# Designing a minibinder for the Pvc16 N-terminal domain

The binder covers a helix, a short strand and neighbouring loops on a bacterial Pvc16 N-terminal domain-containing protein. The helix offers small hydrophobic side chains and a lysine, the strand is largely nonpolar, and the loops carry several acidic residues.

Target sequence: MPDFNVIANVSATMVAVLNKALVAVDPLGTGVTAPIAVLHDLHTPPTPPAEESGVLAVTLVEAREDATARNRPRVRSIDRADSGRVNISKPPIALQLRYLLTPWSRDLGATSSGEERELEHRMLGRIAQVLYDGAIVSGAELQGPGDEPDGNGLAGSIEALKVTLTPLTFEEQTRFWHAVQQKYRVSLTYDIRVVNLDPEKSESVSRVSSREVRYGMVTQ

Starting 86-residue binder: GRTITLDLGDYKLRIRIDDDGTYQLFNINKEIGPVPLLRFNSNEEDPEEVELYKKHMIRRMRFILSNPDLSEEMRREIEEAIEELQ

This is the structural model for those sequences.
């Protein structure tokens, strides 16, 4: 069940999906490898951490409540430690996250400027292709920010994230690039929904007194 | 399953191999933690894509082998990992 780490875990999941996609964009040149996707705030130009040919900057630009999921009923679950008890909690907070994906080629020298632009465009094309083909991210694709198998509540869960290309309006583009005080760069924007964040608090009650359990029983 | 961690000074490269054929590759950055570079299952995914992913992992490891400061022990570990992936 996703806890307060879920936003970080969605970010790690996006980085993992994008890095796997970028393997195909490896320029196969001497001394360089495929571009790398990393979380980045865009206040400074990103640099590859090692021998990568470029960076796909993954920037979380917005997190907001998904209005279509409001007013969901309270959640009941059988207590894992005591099957005679039911835990009652508020429904998960349903979030929509927006990521801006911005390619940056490594500086390969002045004579490679055209190659740098071509690599950036290949990154964009590959990302668009992969996220179109794999618009639902679930199961083994879900990851946490650490290198541990699970301990964060998103990896191994039944959650499914829908990834949708959402172009920035002219107004949004102007505001964003002005806000980060960077020269305009071509980018892709993706919305991720529904990101469920489970509440921490719950009320433990006896299973026999649970009203929703009783309504759900089938008499045979 | 097993984990191989290659300490490269400026960063670490971590390879995890699970018993079910899942491979994972991470770039360990001190400031932002592990960056997941690649995850695939060699038994479940398209063989052509698996070959692409294995070649990519080998290519990254060969960049490390070109480091003149690499210890003899680390060099041996990397060479064994490359052999296993081939």
């Amino acid at each position: 069940m996703p806890d307060f780490n879920v936003i970080a875990n969605v970010s790690a999941t996006m980085v993992a999906v994008l890095n796997k996609a970028l393997v195909a964009v490896d320029p196969l040149g001497t001394g360089v490898t495929a571009p790398i996707a990393v979380l980045h705030d865009l206040h400074t130009p990103p640099t590859p951490p090692a021998e990568e040919s470029g960076v796909l900057a993954v920037t979380l630009v917005e997190a907001r409540e998904d209005a279509t999921a409001r007013n969901r009923p309270r959640v009941r679950s059988i207590d894992r430690a005591d099957s005679g008890r039911v835990n009652i909690s508020k429904p998960p907070i349903a979030l929509q996250l927006r990521y801006l994906l911005t390619p940056w080629s490594r500086d390969l020298g002045a004579t490679s400027s055209g190659e740098e632009r071509e690599l950036e465009h290949r990154m964009l094309g590959r990302i668009a292709q992969v996220l179109y083909d794999g618009a639902i991210v679930s199961g083994a694709e879900l990851q946490g920010p650490g290198d541990e198998p699970d301990g964060n509540g998103l990896a191994g869960s039944i959650e499914a994230l829908k990834v949708t290309l959402t172009p920035l309006t002219f107004e949004e583009q102007t505001r964003f690039w002005h806000a980060v005080q960077q020269k305009y760069r071509v980018s892709l924007t993706y919305d991720i929904r529904v990101v469920n964040l489970d509440p921490e608090k719950s009320e433990s009650v006896s299973r026999v007194s649970s009203r929703e359990v009783r309504y759900g029983m089938v008499t045979q | 399953g097993r984990t191989i961690t290659l300490d490269l000074g400026d960063y670490k490269l971590r390879i995890r191999i699970d018993d079910d054929g899942t491979y994972q590759l991470f770039n360990i950055n001190k400031e932002i933690g592990p960056v997941p570079l690649l995850r695939f299952n060699s038994n479940e995914e398209d063989p052509e894509e698996v070959e692409l992913y294995k070649k990519h992992m080998i290519r990254r490891m060969r960049f490390i082998l070109s480091n003149p400061d690499l210890s003899e022990e680390m060099r041996r570990e990397i060479e064994e990992a490359i052999e296993e992936l081939q």

The binder meets this surface mainly through its fourth strand and first helix. All structures and effects on binding described here come from computation, not from experiment. Each candidate is made from the best design so far and compared with it, and mutations always refer to the binder.

## The face against the target helix and its neighbours

Candidate 1. What does E31D/Y53F/H56L, in a loop and the first helix, do to the starting design?

Result: Predicted binding is much weaker. In the starting design, binder Y53 lies against target K20 and V23, binder H56 also touches that valine, and binder E31 has no steady partner. The mutant cannot be placed reliably on the target. Removing polar groups from the helix may matter, but the three effects cannot be separated.

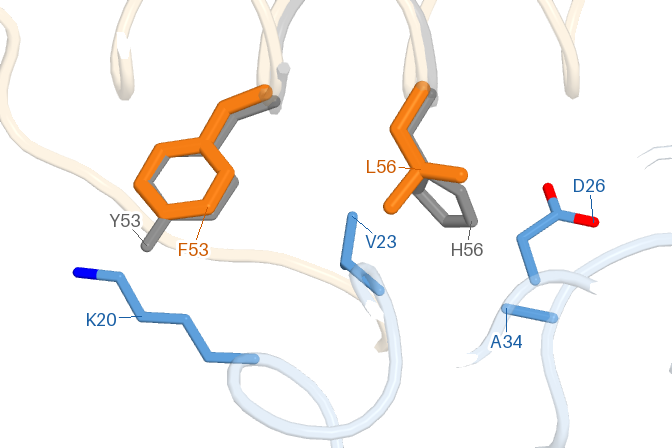
Y53F and H56L are overlaid on the earlier pose near target K20, V23 and D26, with old side chains gray, new ones orange and target residues blue. Only one of the repeated predictions is pictured each time, with dashes for its possible hydrogen bonds; the text counts only contacts that most of the models share.

Candidate 2. How does F40L/R60E/F63Y, in the fourth strand and first helix, fare?

Result: Predicted affinity decreases sharply, and no dependable binding arrangement emerges. Originally, binder F40 grazes target K20, binder R60 forms a salt bridge with target E52, and binder F63 rests on target G31, V32, T33 and E51. A glutamate at position 60 could repel the acidic loop, although the other mutations may contribute.

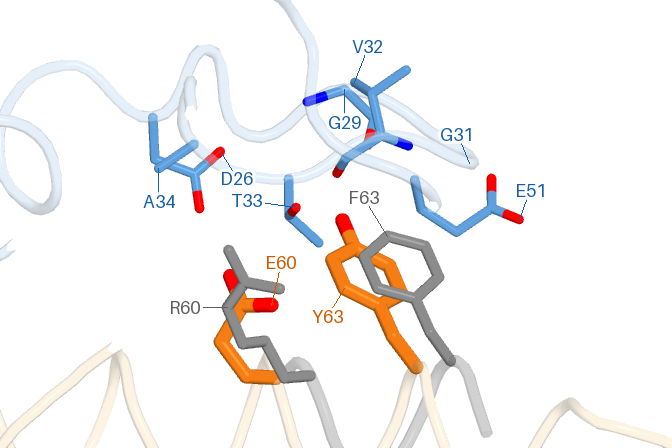
F63Y and R60E are overlaid on the earlier pose beside target G31, V32, T33 and E51.

Candidate 3. What happens when F26Y adds a hydroxyl in the third strand?

Result: Predicted binding is about the same, and the mutation is not kept. Binder F26 packs against target D147, whereas the tyrosine only brushes it, suggesting that this contact contributes little.

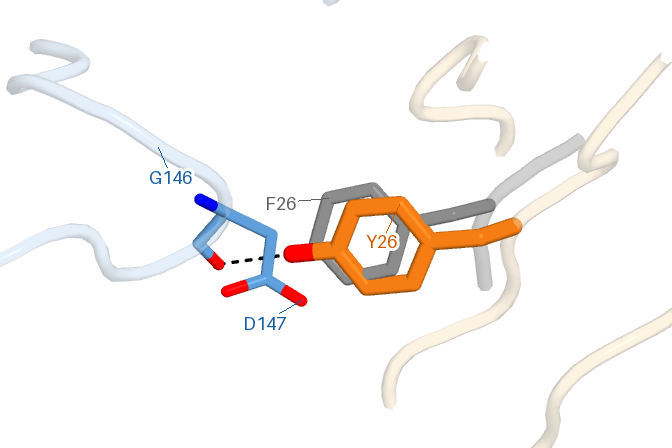
F26Y is shown beside target G146 and D147.

Candidate 4. What follows from V35A/F40N/E45D, in the fourth strand and the loop after it?

Result: Predicted binding is far weaker, with no reliable placement of the binder. Beforehand, binder V35 sits on target I36 and V38, while target K20 pairs with binder E45 and lightly touches binder F40. Every replacement is smaller, so the side chains may no longer reach their partners. The starting design remains the best design so far.

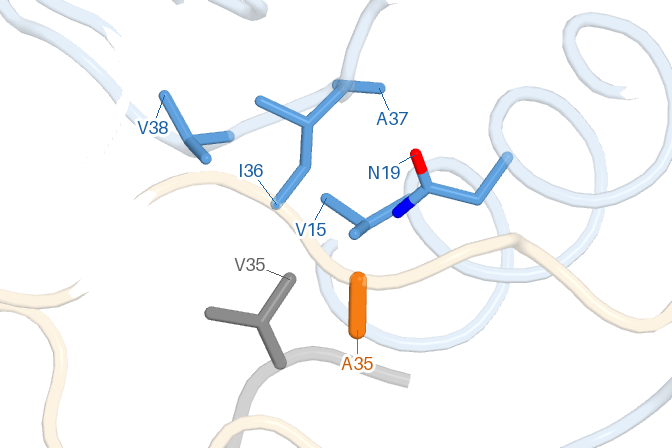
V35A is overlaid on the earlier pose near target I36, A37 and V38.

## The acidic loop and the binder helix

Candidate 5. How does F26Y/N27R/I32Y, in the third strand and following loop, affect binding?

Result: Predicted affinity increases, and this becomes the best design so far. Binder N27 only skims target P49, A50 and E52, but R27 lies against that proline and forms salt bridges with target E51 and E52. Binder I32 has no steady contact, whereas Y32 covers target V38 and P49 and hydrogen-bonds to the backbone of target T47.

Binder Y26 just grazes target Q143. Elsewhere, binder Y11 moves from target A50 to E51, and binder R14 loses its salt bridge to target D147. Complementary charge and added aromatic packing plausibly explain the gain, though neither is tested alone.

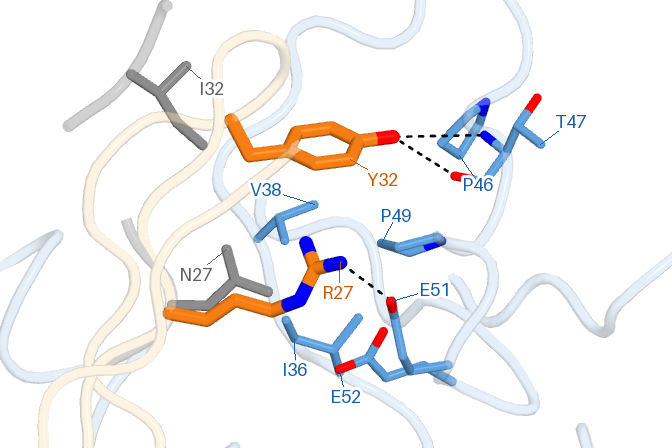
N27R and I32Y are shown with target V38, T47, P49, E51 and E52.

Candidate 6. What is the effect of E31K/L52E/R60L, in a loop and the first helix?

Result: Predicted affinity falls steeply, and the mutant's position on the target is uncertain. In the best design so far, binder L52 rests on target V23 and A24, while binder R60 touches target T33 and pairs with target E52. Binder E31 has no steady partner. A carboxylate would suit the leucine's nonpolar patch poorly, which is one possible cause.

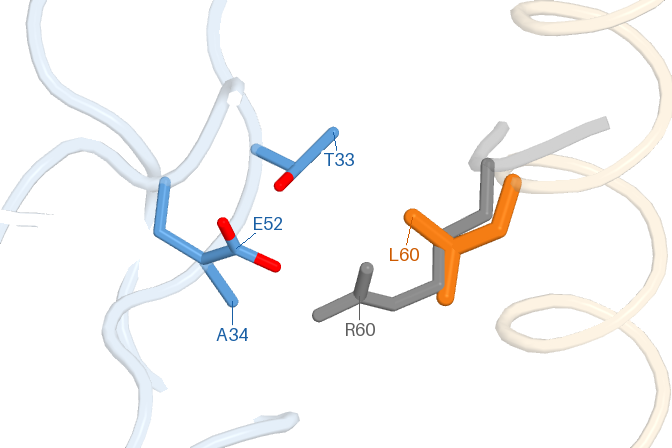
R60L is shown near target T33, A34 and E52.

Candidate 7. What does the helix mutation H56L do alone?

Result: Predicted binding is much weaker. Leucine touches target V23 just as histidine does, but nearby binder L52 loses contact with target V23 and A24. The flat, polar histidine ring may help seat the helix in a way that leucine does not. This mutation could also account for some of the loss in candidate 1.

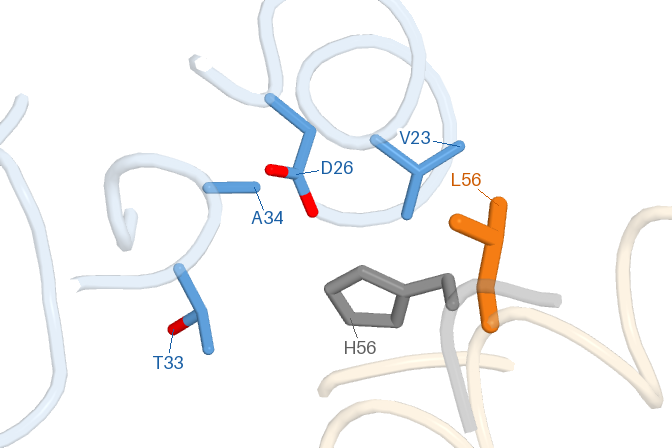
H56L is shown with target V23, D26, T33 and A34.

Candidate 8. How does Y26S/Y53D/H56I, in the third strand and first helix, compare?

Result: Predicted binding is weaker, and the binder shifts on the target. Binder S26 lacks the tyrosine's light contact with target Q143. Binder D53 trades packing on target K20 and V23 for a salt bridge to the lysine, while binder I56 still touches the valine.

Some packing appears elsewhere, but binder Y11 lets go of target E51, and binder R39 loses its backbone hydrogen bond to target K20. The new contacts apparently do not make up for those lost.

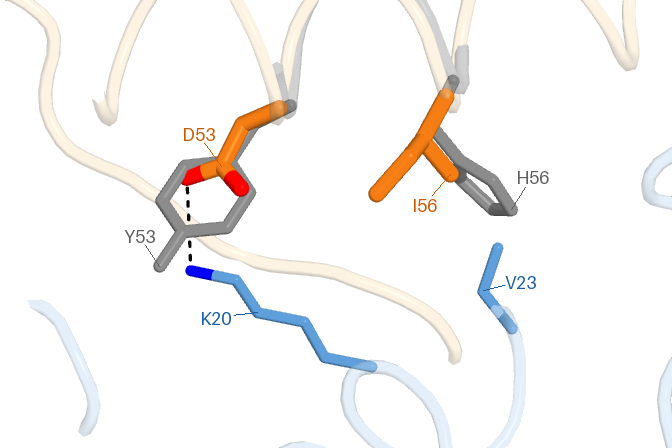
H56I and Y53D are shown by target K20 and V23, with the old binder overlaid on the new pose.

Candidate 9. Which way does F40Y/H56M/R60Y, in the fourth strand and first helix, move predicted affinity?

Result: Predicted affinity decreases greatly, leaving no trustworthy model of the complex. Before mutation, binder F40 brushes target K20, binder H56 meets target V23, and binder R60 engages target T33 and E52. Losing the histidine is a reasonable suspect given candidate 7, but it is not isolated here. Candidate 5 remains the best design so far.

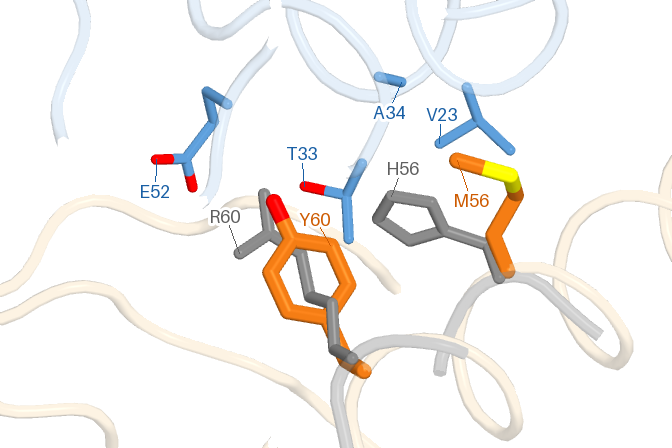
R60Y and H56M are overlaid on the earlier pose near target V23, T33 and E52.

## The binder sheet and surrounding contacts

Candidate 10. What comes of N29D, which adds a negative charge to the third strand?

Result: Predicted binding is stronger, and N29D is carried forward. Binder N29 has no steady contact, and D29 only brushes target P49. Elsewhere, binder V35 regains packing against target V38. These small differences do not clearly explain the gain.

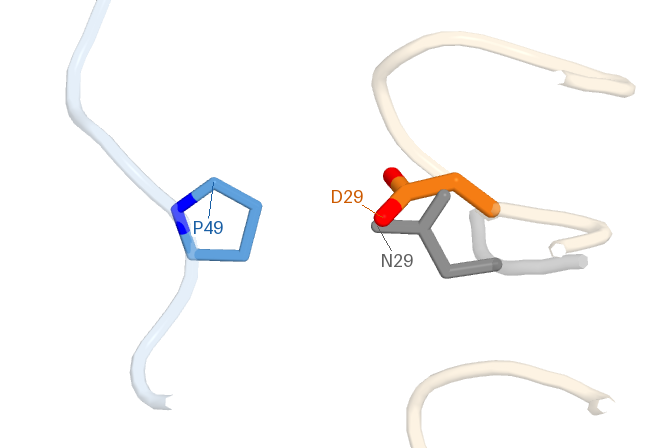
N29D is shown beside target P49.

Candidate 11. How does the design respond to Q24T, in the same strand?

Result: Predicted affinity is essentially unchanged, and the mutation is not kept. Threonine generally suits strands, but neither it nor the glutamine makes steady contact with the target.

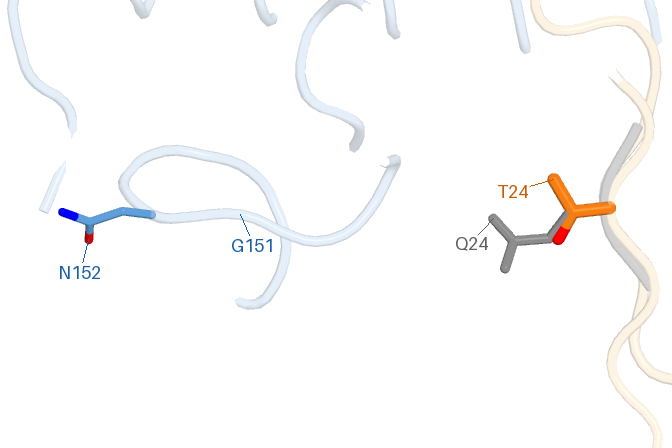
Q24T is shown with target G151 and N152.

Candidate 12. What happens when R60I puts a nonpolar side chain in the first helix?

Result: Predicted binding stays about level, so arginine is retained. Binder R60 touches target T33 and forms a salt bridge with target E52, whereas isoleucine settles on target G31 and V32. Neighbouring contacts rearrange: binder H56 gains target G31, for example, while binder Y53 loses target V23.

New packing may offset the missing charge pair. Loss of that salt bridge alone is therefore unlikely to explain candidates 2, 6 and 9.

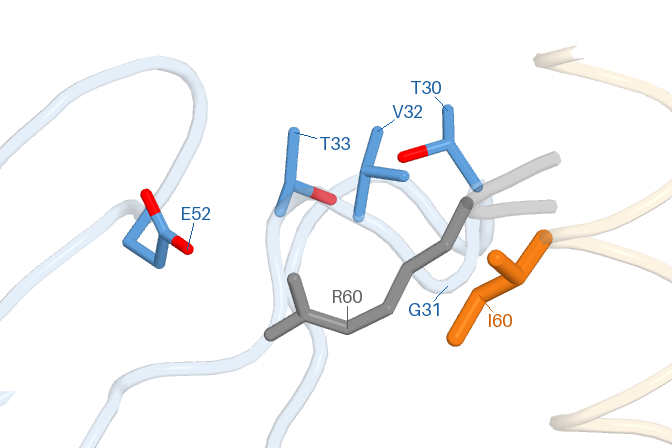
R60I is shown near target G31, V32, T33 and E52.

Candidate 13. What does Y26S/R27F/Y53Q, in the third strand and first helix, bring?

Result: Predicted binding is far weaker. Binder F27 lies on target P49 and A50 but cannot reproduce the arginine's salt bridges to target E51 and E52. Binder Y26, which by now rests on target P149, gives way to a serine without a steady partner. Binder Q53 keeps target K20 but loses V23, and the backbone hydrogen bond from binder R39 to that lysine disappears. Lost charge pairing and lost packing may both contribute.

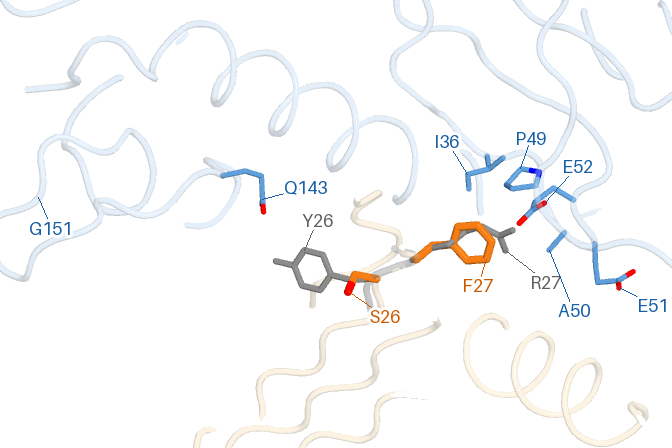
R27F and Y26S are shown with target P49, A50, E51, E52 and Q143.

Candidate 14. How does L37V/F40W/E45W, in the fourth strand and following loop, perform?

Result: A large decrease in predicted affinity follows. Binder L37 packs against target I36, but the shorter valine only skims that residue and the target helix. Binder W40 loses the phenylalanine's light touch on target K20, and binder W45 replaces a salt bridge to that lysine with packing.

Binder E49 now pairs with target K20, yet binder R39 loses its backbone hydrogen bond there. Together, these changes suggest a less well seated strand. Candidate 10 remains the best design so far.

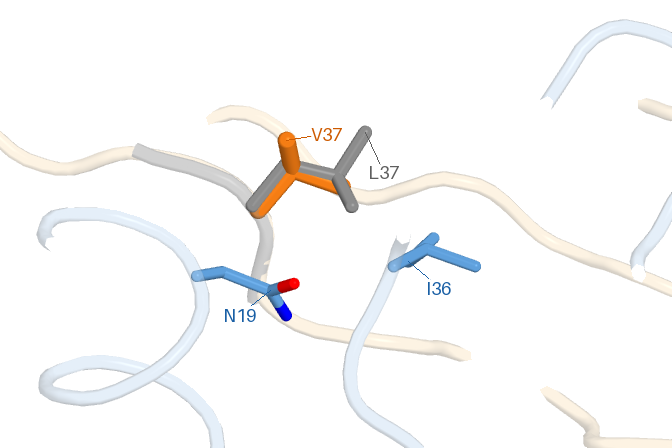
L37V is shown beside target N19 and I36.

Candidate 15. What is the effect of Y11R, in the second strand?

Result: Predicted affinity increases, and the mutation is kept. Binder Y11 packs against target E51 and hydrogen-bonds to it, while arginine preserves the packing and forms a salt bridge. Binder R60 also gains a salt bridge to target E51, and binder Y32 reaches target P46, although binder V35 loses target V38. Extra positive charge probably suits this acidic loop.

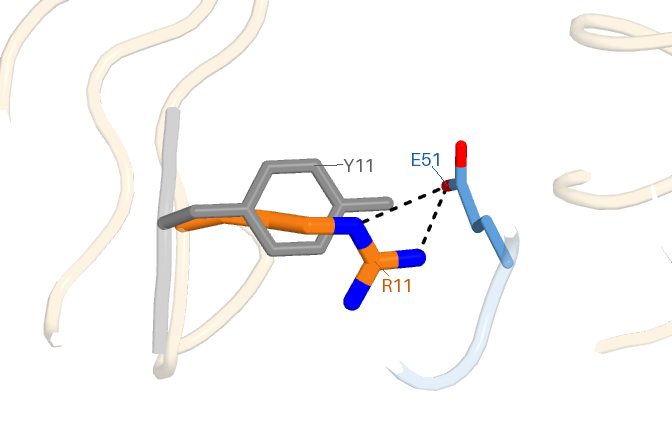
Y11R is shown with target E51.

## The whole interface

The best design overall is candidate 15, carrying Y11R/F26Y/N27R/N29D/I32Y. Its predicted binding is much stronger than that of the starting design, and its interface is modelled with confidence.

Final sequence: GRTITLDLGDRKLRIRIDDDGTYQLYRIDKEYGPVPLLRFNSNEEDPEEVELYKKHMIRRMRFILSNPDLSEEMRREIEEAIEELQ

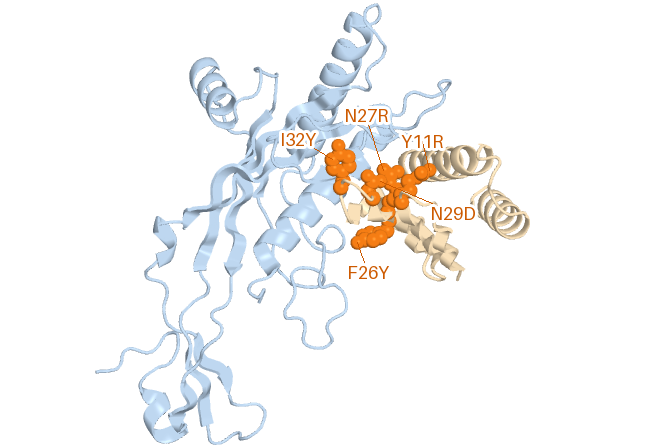
The final complex shows the target in pale blue and the binder in pale orange, with side chains that differ from the start as orange spheres.

The predictions favor positive charge facing target E51 and E52, supplied by binder R11, R27 and R60, although isoleucine is tolerated at position 60. Beside these, the favored design has a tyrosine at binder position 32, covering target V38, P46 and P49 while bonding to the backbone of target T47. Aspartate is preferred at binder position 29, for unclear reasons.

Along the target's helix and strand, the predictions favor retaining the nonpolar binder residues V35, P36, L37, L38 and L52, together with aromatic Y53. Target K20 is held by the charge of binder E45 and the backbone of binder R39. Histidine is favored at binder position 56, where it touches target V23 and, in the final model, hydrogen-bonds to target D26, which also pairs with binder R59.

The clearest substitution to avoid is H56L. With less certainty, because the mutations come in groups, the predictions also disfavor acidic residues at binder positions 52, 53 and 60, smaller side chains at 35 and 37, and replacing binder R27 or E45.